Antibody Fv design against the MoaD/ThiS family protein from Aerophobetes bacterium

Target sequence: MPEVLVKFYAGLKEKIGKSEVAVKANNPKEAIDALKYKLGDNFSRWVLGKDGLIKDHYVFLVNEQIVNKENLNTKKLKEGDILHIFPPIAGG

Starting Fv, with heavy chain (HC) and light chain (LC) each numbered sequentially: VH: QVQLLQSGAELVRPGASVTLSCKASGYTFTDYIMHWVKQTPVRGLDWIGAFDLELDYEASNQKVKGRAILTADKSSSTAYMELRSLTSEDSAVYYCTRMENGYYFDVWGTGTTVTVSS VL: DVLMTQTPLSLPVSLGGQASISCRSSQSLLHQVIPPFIEWYLQKPGQSPKLLIYKFSKRFSGVPDRFSGSGSGTDFTLKISRVETEDLGVYYCFQRGIIPLTFGGGTKLEIK

Computed backbone of the complex, before any changes:
């Protein structure tokens, strides 16, 4: 199972308490599940909608590619991939 | 019908402060982030900043840091921008605009003209 | 700050003609950790800006197919085929990938 790095941005960093977290996952859905397990209810509260997926108004990327809900189980992750979770106001 | 109703024109003296309002209607206010944009003939459109109520997070242009205070009131569906220590360079039209799903500005207010004169 | 440089500043065109507006960013928006969201707005005289193109190439709802956006890296282009009188006004490119969010300086489309 590849190890990937998940990055949180802007105000989300403060709410999560970390700017990045490493998880092992084969696809983005597994990465979300791993984050939920590792970070607990705080991750679910600030990042997930009622469907248990990334909130609709956030942007979710694997490297430079947007990941939509249709591709969560099918997009393959590789060792060293970077997953980005952007809230509506994001930036460096 | 989605509307952003902005407060009326302001004539103010240098050194004073002004607070502009932007009342949203026709949608769920907390589902969108309100942004503020300045417009002058010389510089065109300049982004000022935004406030994310959910995350309690403000991002703003460093050129207005410390002078622009962005707030919002959920109960009245109104966004506010206070601009302090006004100079003639602050004379402009100020727009509020909402950002759709973190992607683009789909609805703009009608603008508020601020004139700073001695 | 990302500087968005638009050229030309003024673009005279014949009705029915073709217009091309260039927008260049001072740094690549692709290598930032934020998506390369480039948008184009039109402000007609006396009106608020209106969205034309988002994600550098996607037309907003109701925008005619004679408007097209393209680009990559630092170079982005808006093209207008068969220019009509309702297309006149000032066009702005906009990036929202790097704070502060920045507009181009504008391009005034006008009739020859």
């Amino acid at each position: 199972m590849p190890e990937v790095l998940v990055k949180f941005y802007a105000g989300l960093k403060e709410k999560i308490g970390k700017s990045e977290v490493a998880v092992k996952a084969n696809n983005p859905k597994e990465a979300i599940d791993a984050l939920k397990y590792k970070l607990g209810d705080n991750f679910s509260r600030w990042v997930l909608g009622k469907d248990g997926l990334i909130k609709d108004h956030y942007v979710f990327l694997v490297n430079e590619q947007i990941v939509n809900k249709e591709n969560l189980n099918t997009k393959k992750l590789k060792e060293g991939d970077i997953l980005h979770i952007f809230p509506p106001i994001a930036g460096g | 019908q989605v509307q952003l109703l902005q407060s009326g024109a302001e004539l103010v003296r240098p050194g004073a402060s002004v607070t502009l309002s932007c009342k949203a209607s026709g949608y769920t206010f907390t589902d969108y982030i309100m942004h503020w944009v300045k417009q002058t003939p010389v510089r065109g459109l300049d982004w000022i900043g935004a406030f994310d109520l959910e995350l309690d997070y403000e991002a703003s242009n460093q050129k207005v840091k410390g002078r622009a205070i962005l707030t919002a009131d959920k109960s009245s569906s109104t966004a506010y921008m206070e601009l302090r220590s006004l100079t003639s360079e602050d004379s402009a039209v100020y727009y509020c605009t909402r950002m759709e799903n973190g992607y683009y500005f789909d609805v703009w207010g009608t603008g508020t003209t601020v004139t700073v004169s001695s | 700050d990302v500087l968005m440089t638009q050229t030309p500043l003024s673009l005279p065109v014949s009705l029915g003609g073709q217009a091309s507006i260039s927008c260049r960013s001072s740094q690549s928006l692709l290598h930032q950790v934020i998506p390369p969201f480039i948008e184009w707005y039109l402000q007609k005289p006396g009106q608020s800006p209106k969205l034309l193109i988002y994600k550098f190439s996607k037309r907003f709802s109701g925008v005619p197919d004679r408007f097209s956006g393209s680009g990559s890296g630092t170079d982005f282009t808006l093209k207008i085929s068969r220019v009509e009188t309702e297309d006149l006004g000032v066009y702005y490119c906009f990036q929202r990938g790097i704070i502060p969010l920045t507009f181009g300086g504008g391009t005034k489309l006008e009739i020859k």

All structures and effects described here are computed, and none is measured.

Step 1 makes LC I99Q and LC L101Y in CDR-L3 of the starting design. LC Ile99 lies against target Ile89, Ala90 and Gly91, while LC Leu101 has no steady contact. What the pair produces is tighter predicted binding, and this design becomes the reference. Both new side chains hydrogen-bond to the backbone of target Ala90, and LC Gln99 also packs against Ala90 and Gly91. The target's small C-terminal residues leave backbone accessible, which may reward polar partners, though neither substitution is tested alone.

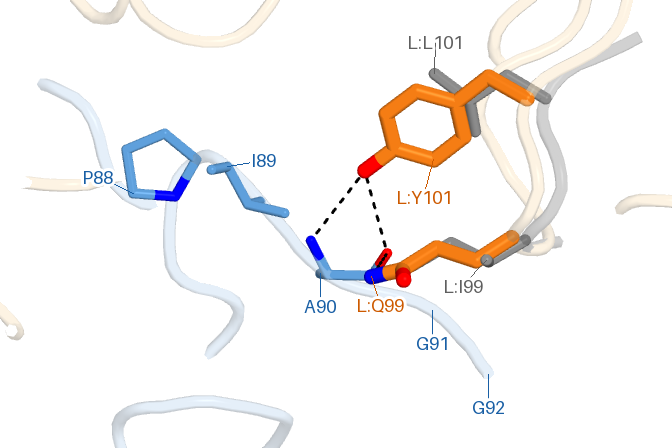
LC I99Q and LC L101Y beside target Pro88 to Gly92, with old side chains gray, new ones orange and target residues blue. Throughout, dashed lines are the polar contacts of just the one model drawn; the text counts only contacts that most of the models share.

Step 2 combines HC I33G in CDR-H1 with HC L55P in CDR-H2. HC Ile33 rests on target Pro88 and Ile89, and HC Leu55 on target Gly11, Leu12, Trp46 and Pro87. Predicted affinity is severely compromised, and the reference stays. No reliable binding pose emerges. Glycine removes one hydrophobic side chain, and proline shortens the other while constraining its loop, so either could be responsible.

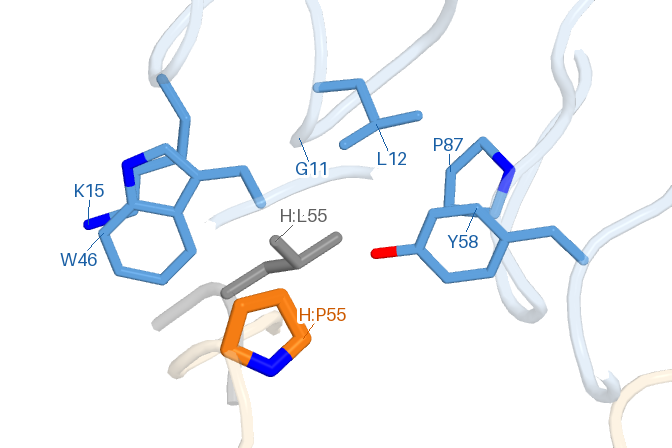
HC L55P, overlaid on the earlier pose, with target Gly11, Leu12, Trp46 and Pro87.

Step 3 makes LC K55P in CDR-L2, where the lysine only grazes target Ile66. With this substitution, the binder is expected to track the reference closely, and it is not kept. The proline has no steady contact, while HC Tyr103 and LC Phe56 now meet target Ile66 and LC Gln99 stops packing on target Ala90. The lysine apparently contributes little.

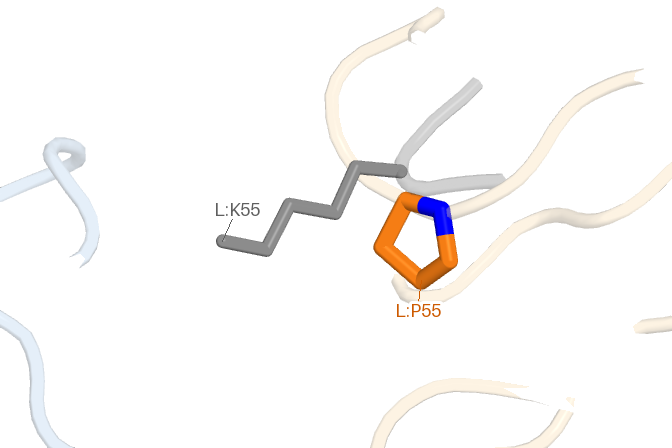
LC K55P, with the old binder overlaid on the new pose and no target residue close enough to draw.

Step 4 pairs HC I33L with HC E54Y. HC Ile33 packs against target Pro88 and Ile89, and HC Glu54, in CDR-H2, forms a salt bridge with target Lys55 and a hydrogen bond to target His57. The model estimates that the pair leaves binding about unchanged, and neither is kept. HC Leu33 covers the same residues as isoleucine. HC Tyr54 packs on target Trp46 and Lys55 and hydrogen-bonds to Lys55 and the Arg45 backbone, which plausibly makes up for the lost charge pair.

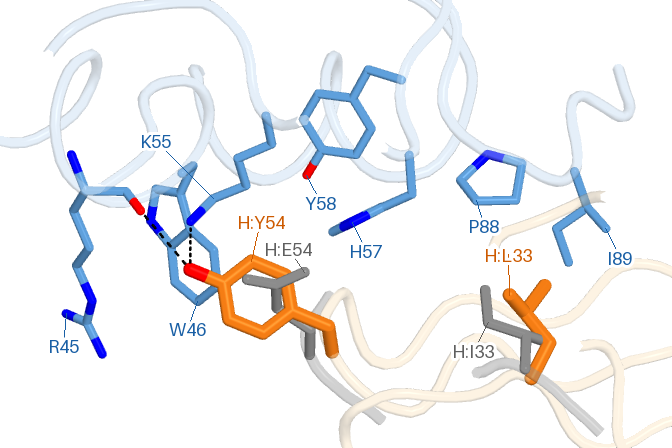
HC E54Y and HC I33L with target Arg45, Trp46, Lys55, His57, Pro88 and Ile89.

Step 5 introduces HC A59F in CDR-H2 and LC Q99N. HC Ala59 just brushes target Ile89, while LC Gln99 bonds to the target Ala90 backbone and packs on Ala90 and Gly91. Predicted affinity afterwards is essentially unchanged, so the reference stands. HC Phe59 packs on target Ile89, but the shorter LC Asn99 only skims target Gly92, and both CDR-L3 hydrogen bonds to Ala90 disappear. Added hydrophobic contact may offset the polar losses.

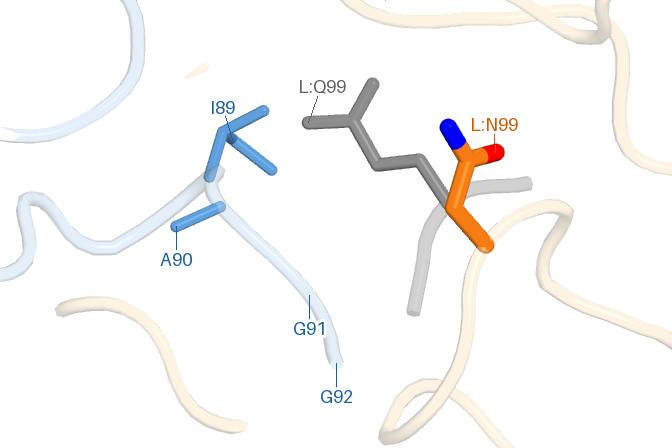
LC Q99N beside target Ile89, Ala90, Gly91 and Gly92.

Step 6 tries HC D56K in CDR-H2 with LC Q99H. HC Asp56 sits at the edge of contact with target Lys15, and LC Gln99 holds target Ala90 and Gly91. With both substitutions present, the binder's modelled hold loosens sharply, and they are dropped. The complex has no dependable pose. A lysine near target Lys15 could be repelled, or histidine could fit the tail poorly, and this step cannot separate the two.

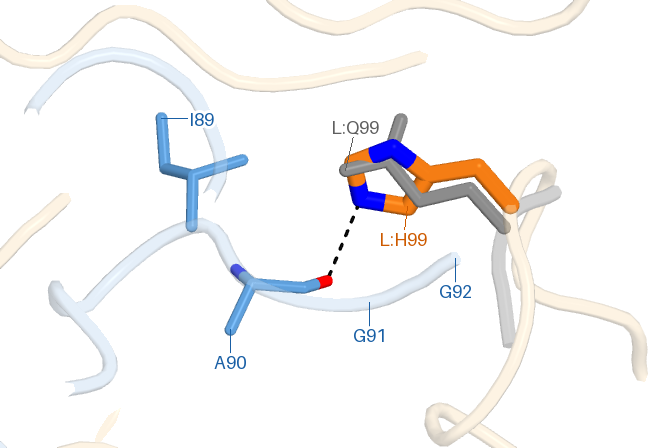
LC Q99H next to target Ile89 to Gly92.

Step 7 makes LC Q99F alone, replacing the glutamine that bonds to the target Ala90 backbone and packs on Ala90 and Gly91. The result is much tighter predicted binding, and this design becomes the reference. The pose shifts: LC Phe99 lies against target Gly91 and Gly92, and LC Tyr101 trades its Ala90 hydrogen bond for packing on target Ile89. Glycines expose flat peptide surface, and a broad nonpolar ring probably gains more by covering it than the hydrogen bonds supplied.

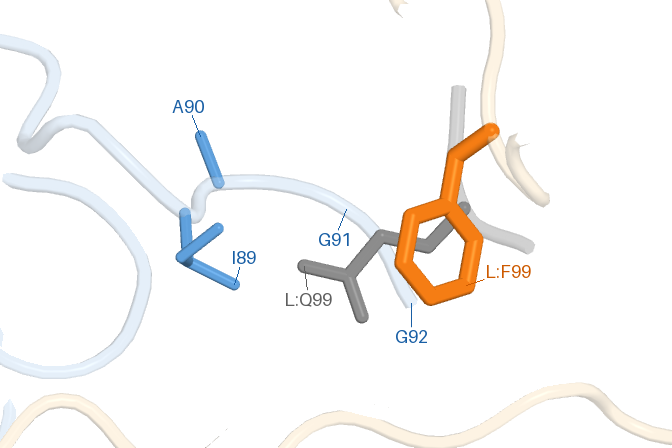
LC Q99F with target Ile89, Ala90, Gly91 and Gly92.

Step 8 makes HC N101G in CDR-H3, where the asparagine lightly touches target His57. Predicted affinity is heavily compromised, and the asparagine stays. The pose moves, leaving the glycine in marginal contact with target His57 and Pro88. LC Tyr101 loses target Ile89, although LC Phe99 picks it up and LC Val33 gains target His84 and Phe86. These exchanges hardly explain so large a drop. The asparagine may help shape a loop that glycine makes too flexible.

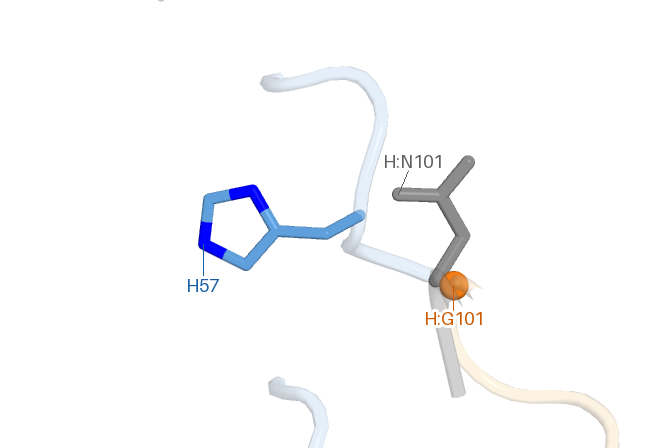
HC N101G near target His57, with the old binder overlaid on the new pose.

Step 9 makes LC P36K in CDR-L1, where the proline has no steady target contact. With this substitution, the binder is predicted to underperform the reference, which stays in place. The lysine makes no steady contact either. LC Val33 and LC Ile34 gain packing on target Phe86, and LC Val33 on His84, while LC Phe99 loses target Gly92 and LC Tyr101 loses target Ile89. The effect seems indirect, perhaps through loop shape.

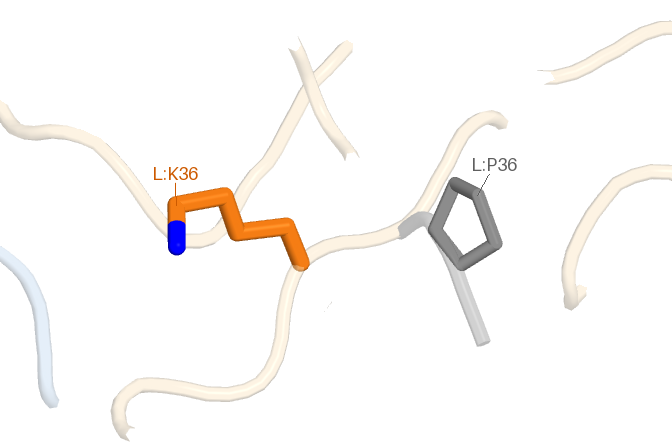
LC P36K, with the old binder overlaid on the new pose and no target residue within drawing range.

Step 10 combines HC D52H and HC Y57N, both in CDR-H2. HC Asp52 grazes target Pro88, and HC Tyr57 lies across target Ala10, Gly11 and Glu14. The model estimates that the pair greatly diminishes binding, so both are discarded. No credible pose is found. Asparagine cannot cover the surface that tyrosine does, and histidine may crowd the loop.

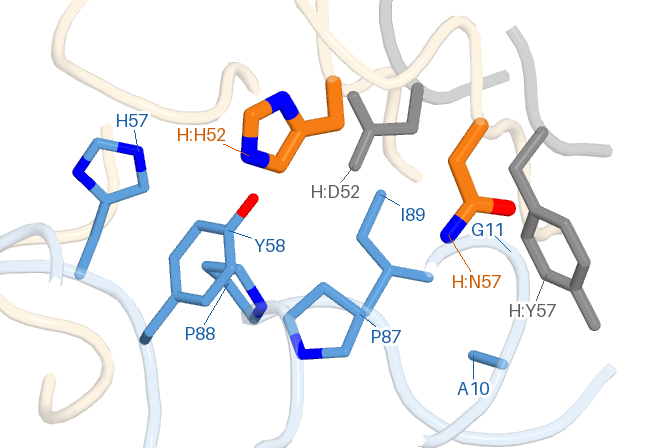
HC Y57N and HC D52H with target Ala10, Gly11, Pro88 and Ile89.

Step 11 pairs HC Y57N with LC F99Q. HC Tyr57 covers target Ala10, Gly11 and Glu14, and LC Phe99 covers target Gly91 and Gly92. Predicted affinity afterwards is far lower, and the reference is retained. Again the pose is unreliable. This variant is the step 1 design plus HC Y57N, and that design docks with glutamine at LC 99, so the loss of a pose points to the missing tyrosine.

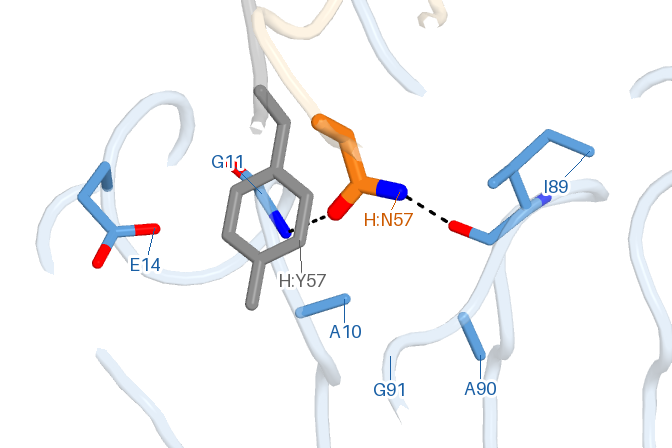
HC Y57N with target Ala10, Gly11, Glu14 and Ile89.

Step 12 makes HC E54M and HC Y57R. The glutamate pairs with target Lys55 and His57, and the tyrosine packs on target Ala10, Gly11 and Glu14. With both substitutions, the binder's grip is predicted to weaken greatly, and neither is kept. No pose can be trusted, so there is no evidence that arginine pairs with target Glu14. The variant gives up both an aromatic ring and the polar bonds at HC 54, and either loss may matter.

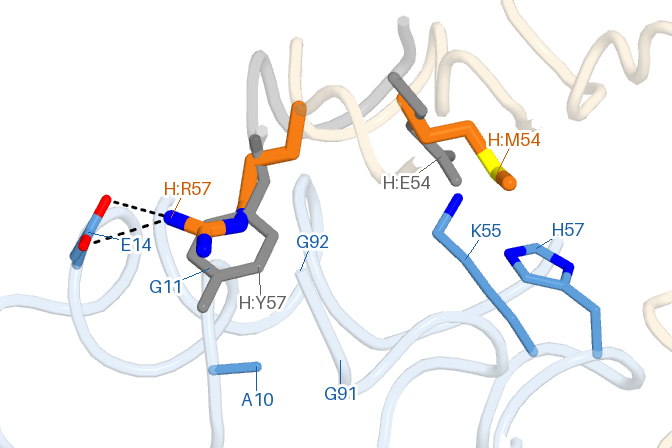
HC Y57R and HC E54M with target Ala10, Gly11, Glu14, Lys55 and His57.

Step 13 introduces HC D52F and HC Y57F. HC Asp52 is in slight contact with target Pro88, and HC Tyr57 rests on target Ala10, Gly11 and Glu14. What the pair produces is far weaker predicted binding, and the reference holds. The model settles on no convincing pose. Since a ring remains at HC 57, either the tyrosine hydroxyl matters or a bulky residue at HC 52 disrupts the fit.

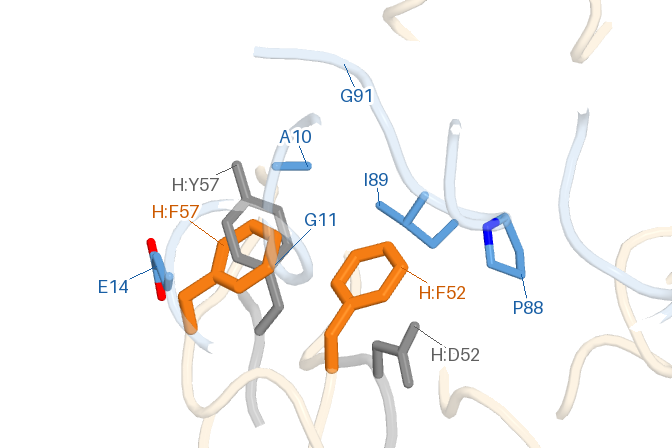
HC Y57F and HC D52F, overlaid on the earlier pose, with target Ala10, Gly11, Glu14, Pro88 and Ile89.

Step 14 makes HC N101E and LC Y101F. HC Asn101 brushes target His57, and LC Tyr101 packs on target Ile89. Predicted affinity is compromised, and both are dropped. The new side chains make the same contacts as the old, so the contacts do not explain the decline. The added charge and the missing hydroxyl are both candidates.

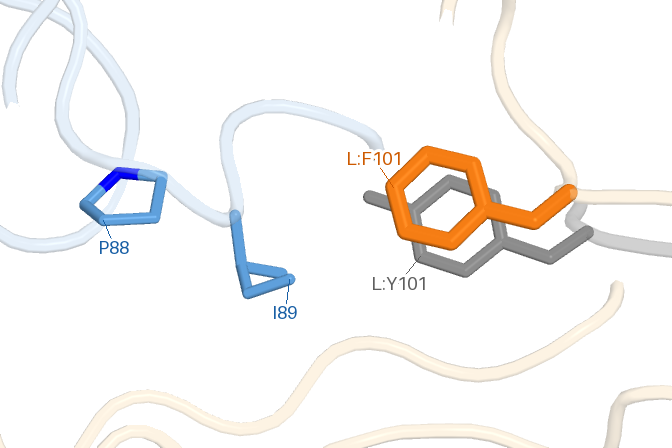
LC Y101F beside target Pro88 and Ile89.

Step 15 combines HC F105L in CDR-H3 with LC P36K. Neither original residue has a steady target contact. With the pair included, the binder is expected to outbind the reference, and it becomes the new reference. Both new residues also stay off the target, and contacts elsewhere change just as in step 9. Because LC P36K alone is unfavorable, the leucine appears to make the difference, at least alongside that lysine. The contacts do not show why, though it may alter packing beneath CDR-H3.

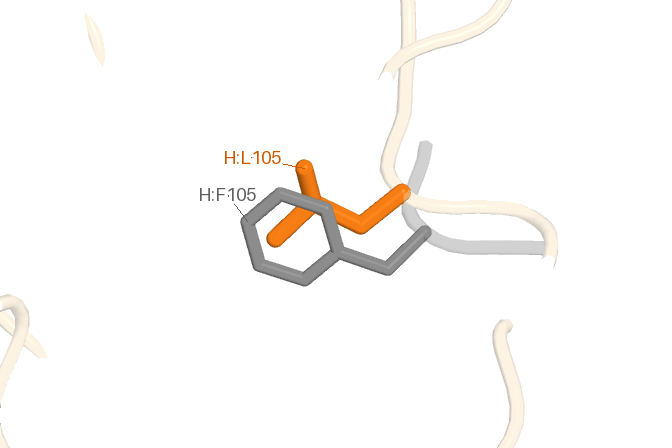
HC F105L, with no target residue near enough to be shown.

Step 16 pairs HC M99D in CDR-H3 with LC L29R in CDR-L1. HC Met99 packs on target Ile89, and LC Leu29 has no steady contact. The model estimates little change in binding, and neither is carried forward. The aspartate only skims Ile89, and the arginine stays off the target. HC Tyr57 loses target Ile89 and LC Pro35 loses target Val59 and Phe86, but HC Asn101 gains packing on target His57 and LC His31 on target Gly92, which may compensate.

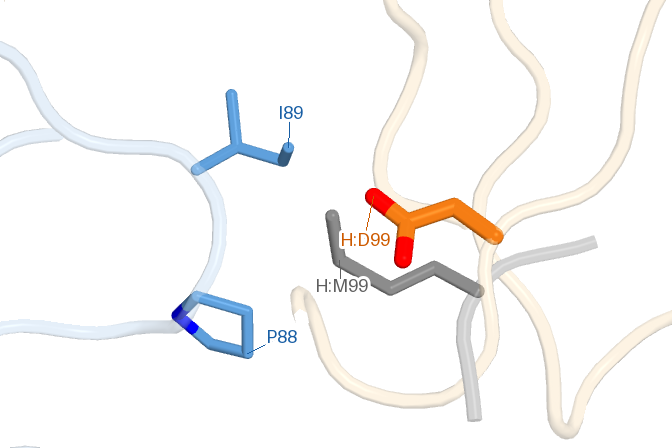
HC M99D next to target Pro88 and Ile89.

Step 17 makes HC N101G with LC L29R. HC Asn101 is in light contact with target His57, and LC Leu29 makes no lasting contact. Predicted affinity afterwards is reduced, so the reference stays. The glycine backbone hydrogen-bonds to target His57, and LC Arg29 forms a salt bridge with target Glu64. However, HC Glu54 loses its bond to His57, HC Tyr57 loses target Glu14, and LC Val33 loses target His84. Given step 8, the glycine is the likelier cause.

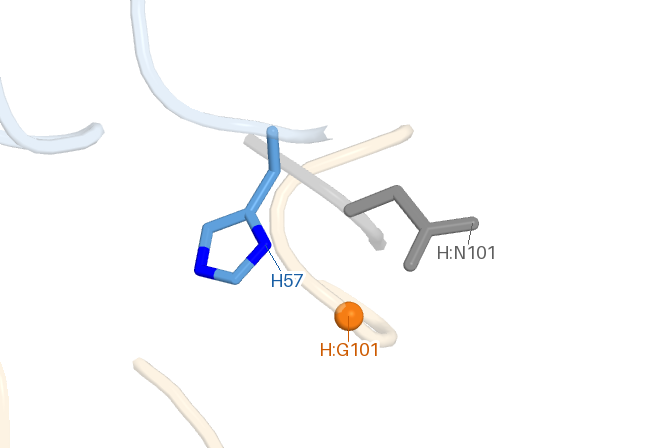
HC N101G beside target His57.

The best design overall comes from step 15. It carries HC F105L and LC P36K, I99F and L101Y, has a confidently modelled interface, and is predicted to bind far better than the start.

Final sequence: VH: QVQLLQSGAELVRPGASVTLSCKASGYTFTDYIMHWVKQTPVRGLDWIGAFDLELDYEASNQKVKGRAILTADKSSSTAYMELRSLTSEDSAVYYCTRMENGYYLDVWGTGTTVTVSS VL: DVLMTQTPLSLPVSLGGQASISCRSSQSLLHQVIPKFIEWYLQKPGQSPKLLIYKFSKRFSGVPDRFSGSGSGTDFTLKISRVETEDLGVYYCFQRGIFPYTFGGGTKLEIK

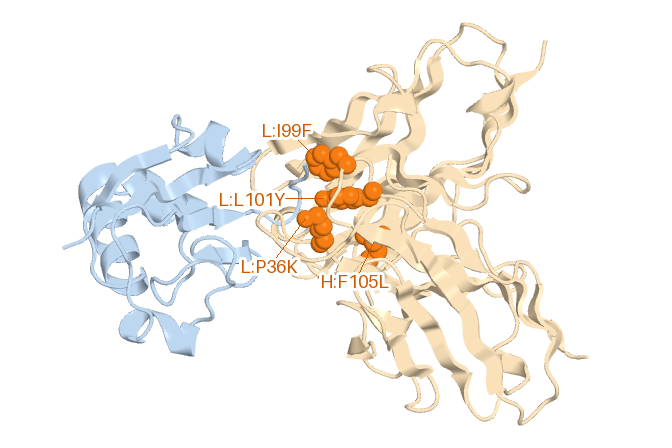
The whole final complex, with the target pale blue, the binder pale orange and side chains that differ from the start as orange spheres.

The predictions favor a binder that surrounds the target's C-terminal tail with nonpolar side chains. HC Ile33, Ala50, Tyr57 and Met99 converge on target Ile89, and phenylalanine at LC 99, the clearest single gain, covers Ile89 to Gly91 in the final model. Tyrosine is the preferred residue at LC 101. On one flank, HC Leu55 fills the hydrophobic patch at target Leu12, Trp46 and Pro87, HC Tyr57 covers target Ala10, Gly11 and Glu14, and HC Glu54 bonds to target Lys55 and His57. On the other, LC Val33, Ile34 and Pro35 supply aliphatic packing around target Phe86.

There appears to be room for leucine at HC 33, tyrosine at HC 54 and aspartate at HC 99, each tested only in a pair, and for proline at LC 55. The predictions argue against replacing HC Tyr57 or HC Asn101, and against LC P36K without HC F105L. They also suggest, from paired substitutions only, avoiding glycine at HC 33, proline at HC 55, bulky rings at HC 52, lysine at HC 56 and histidine at LC 99.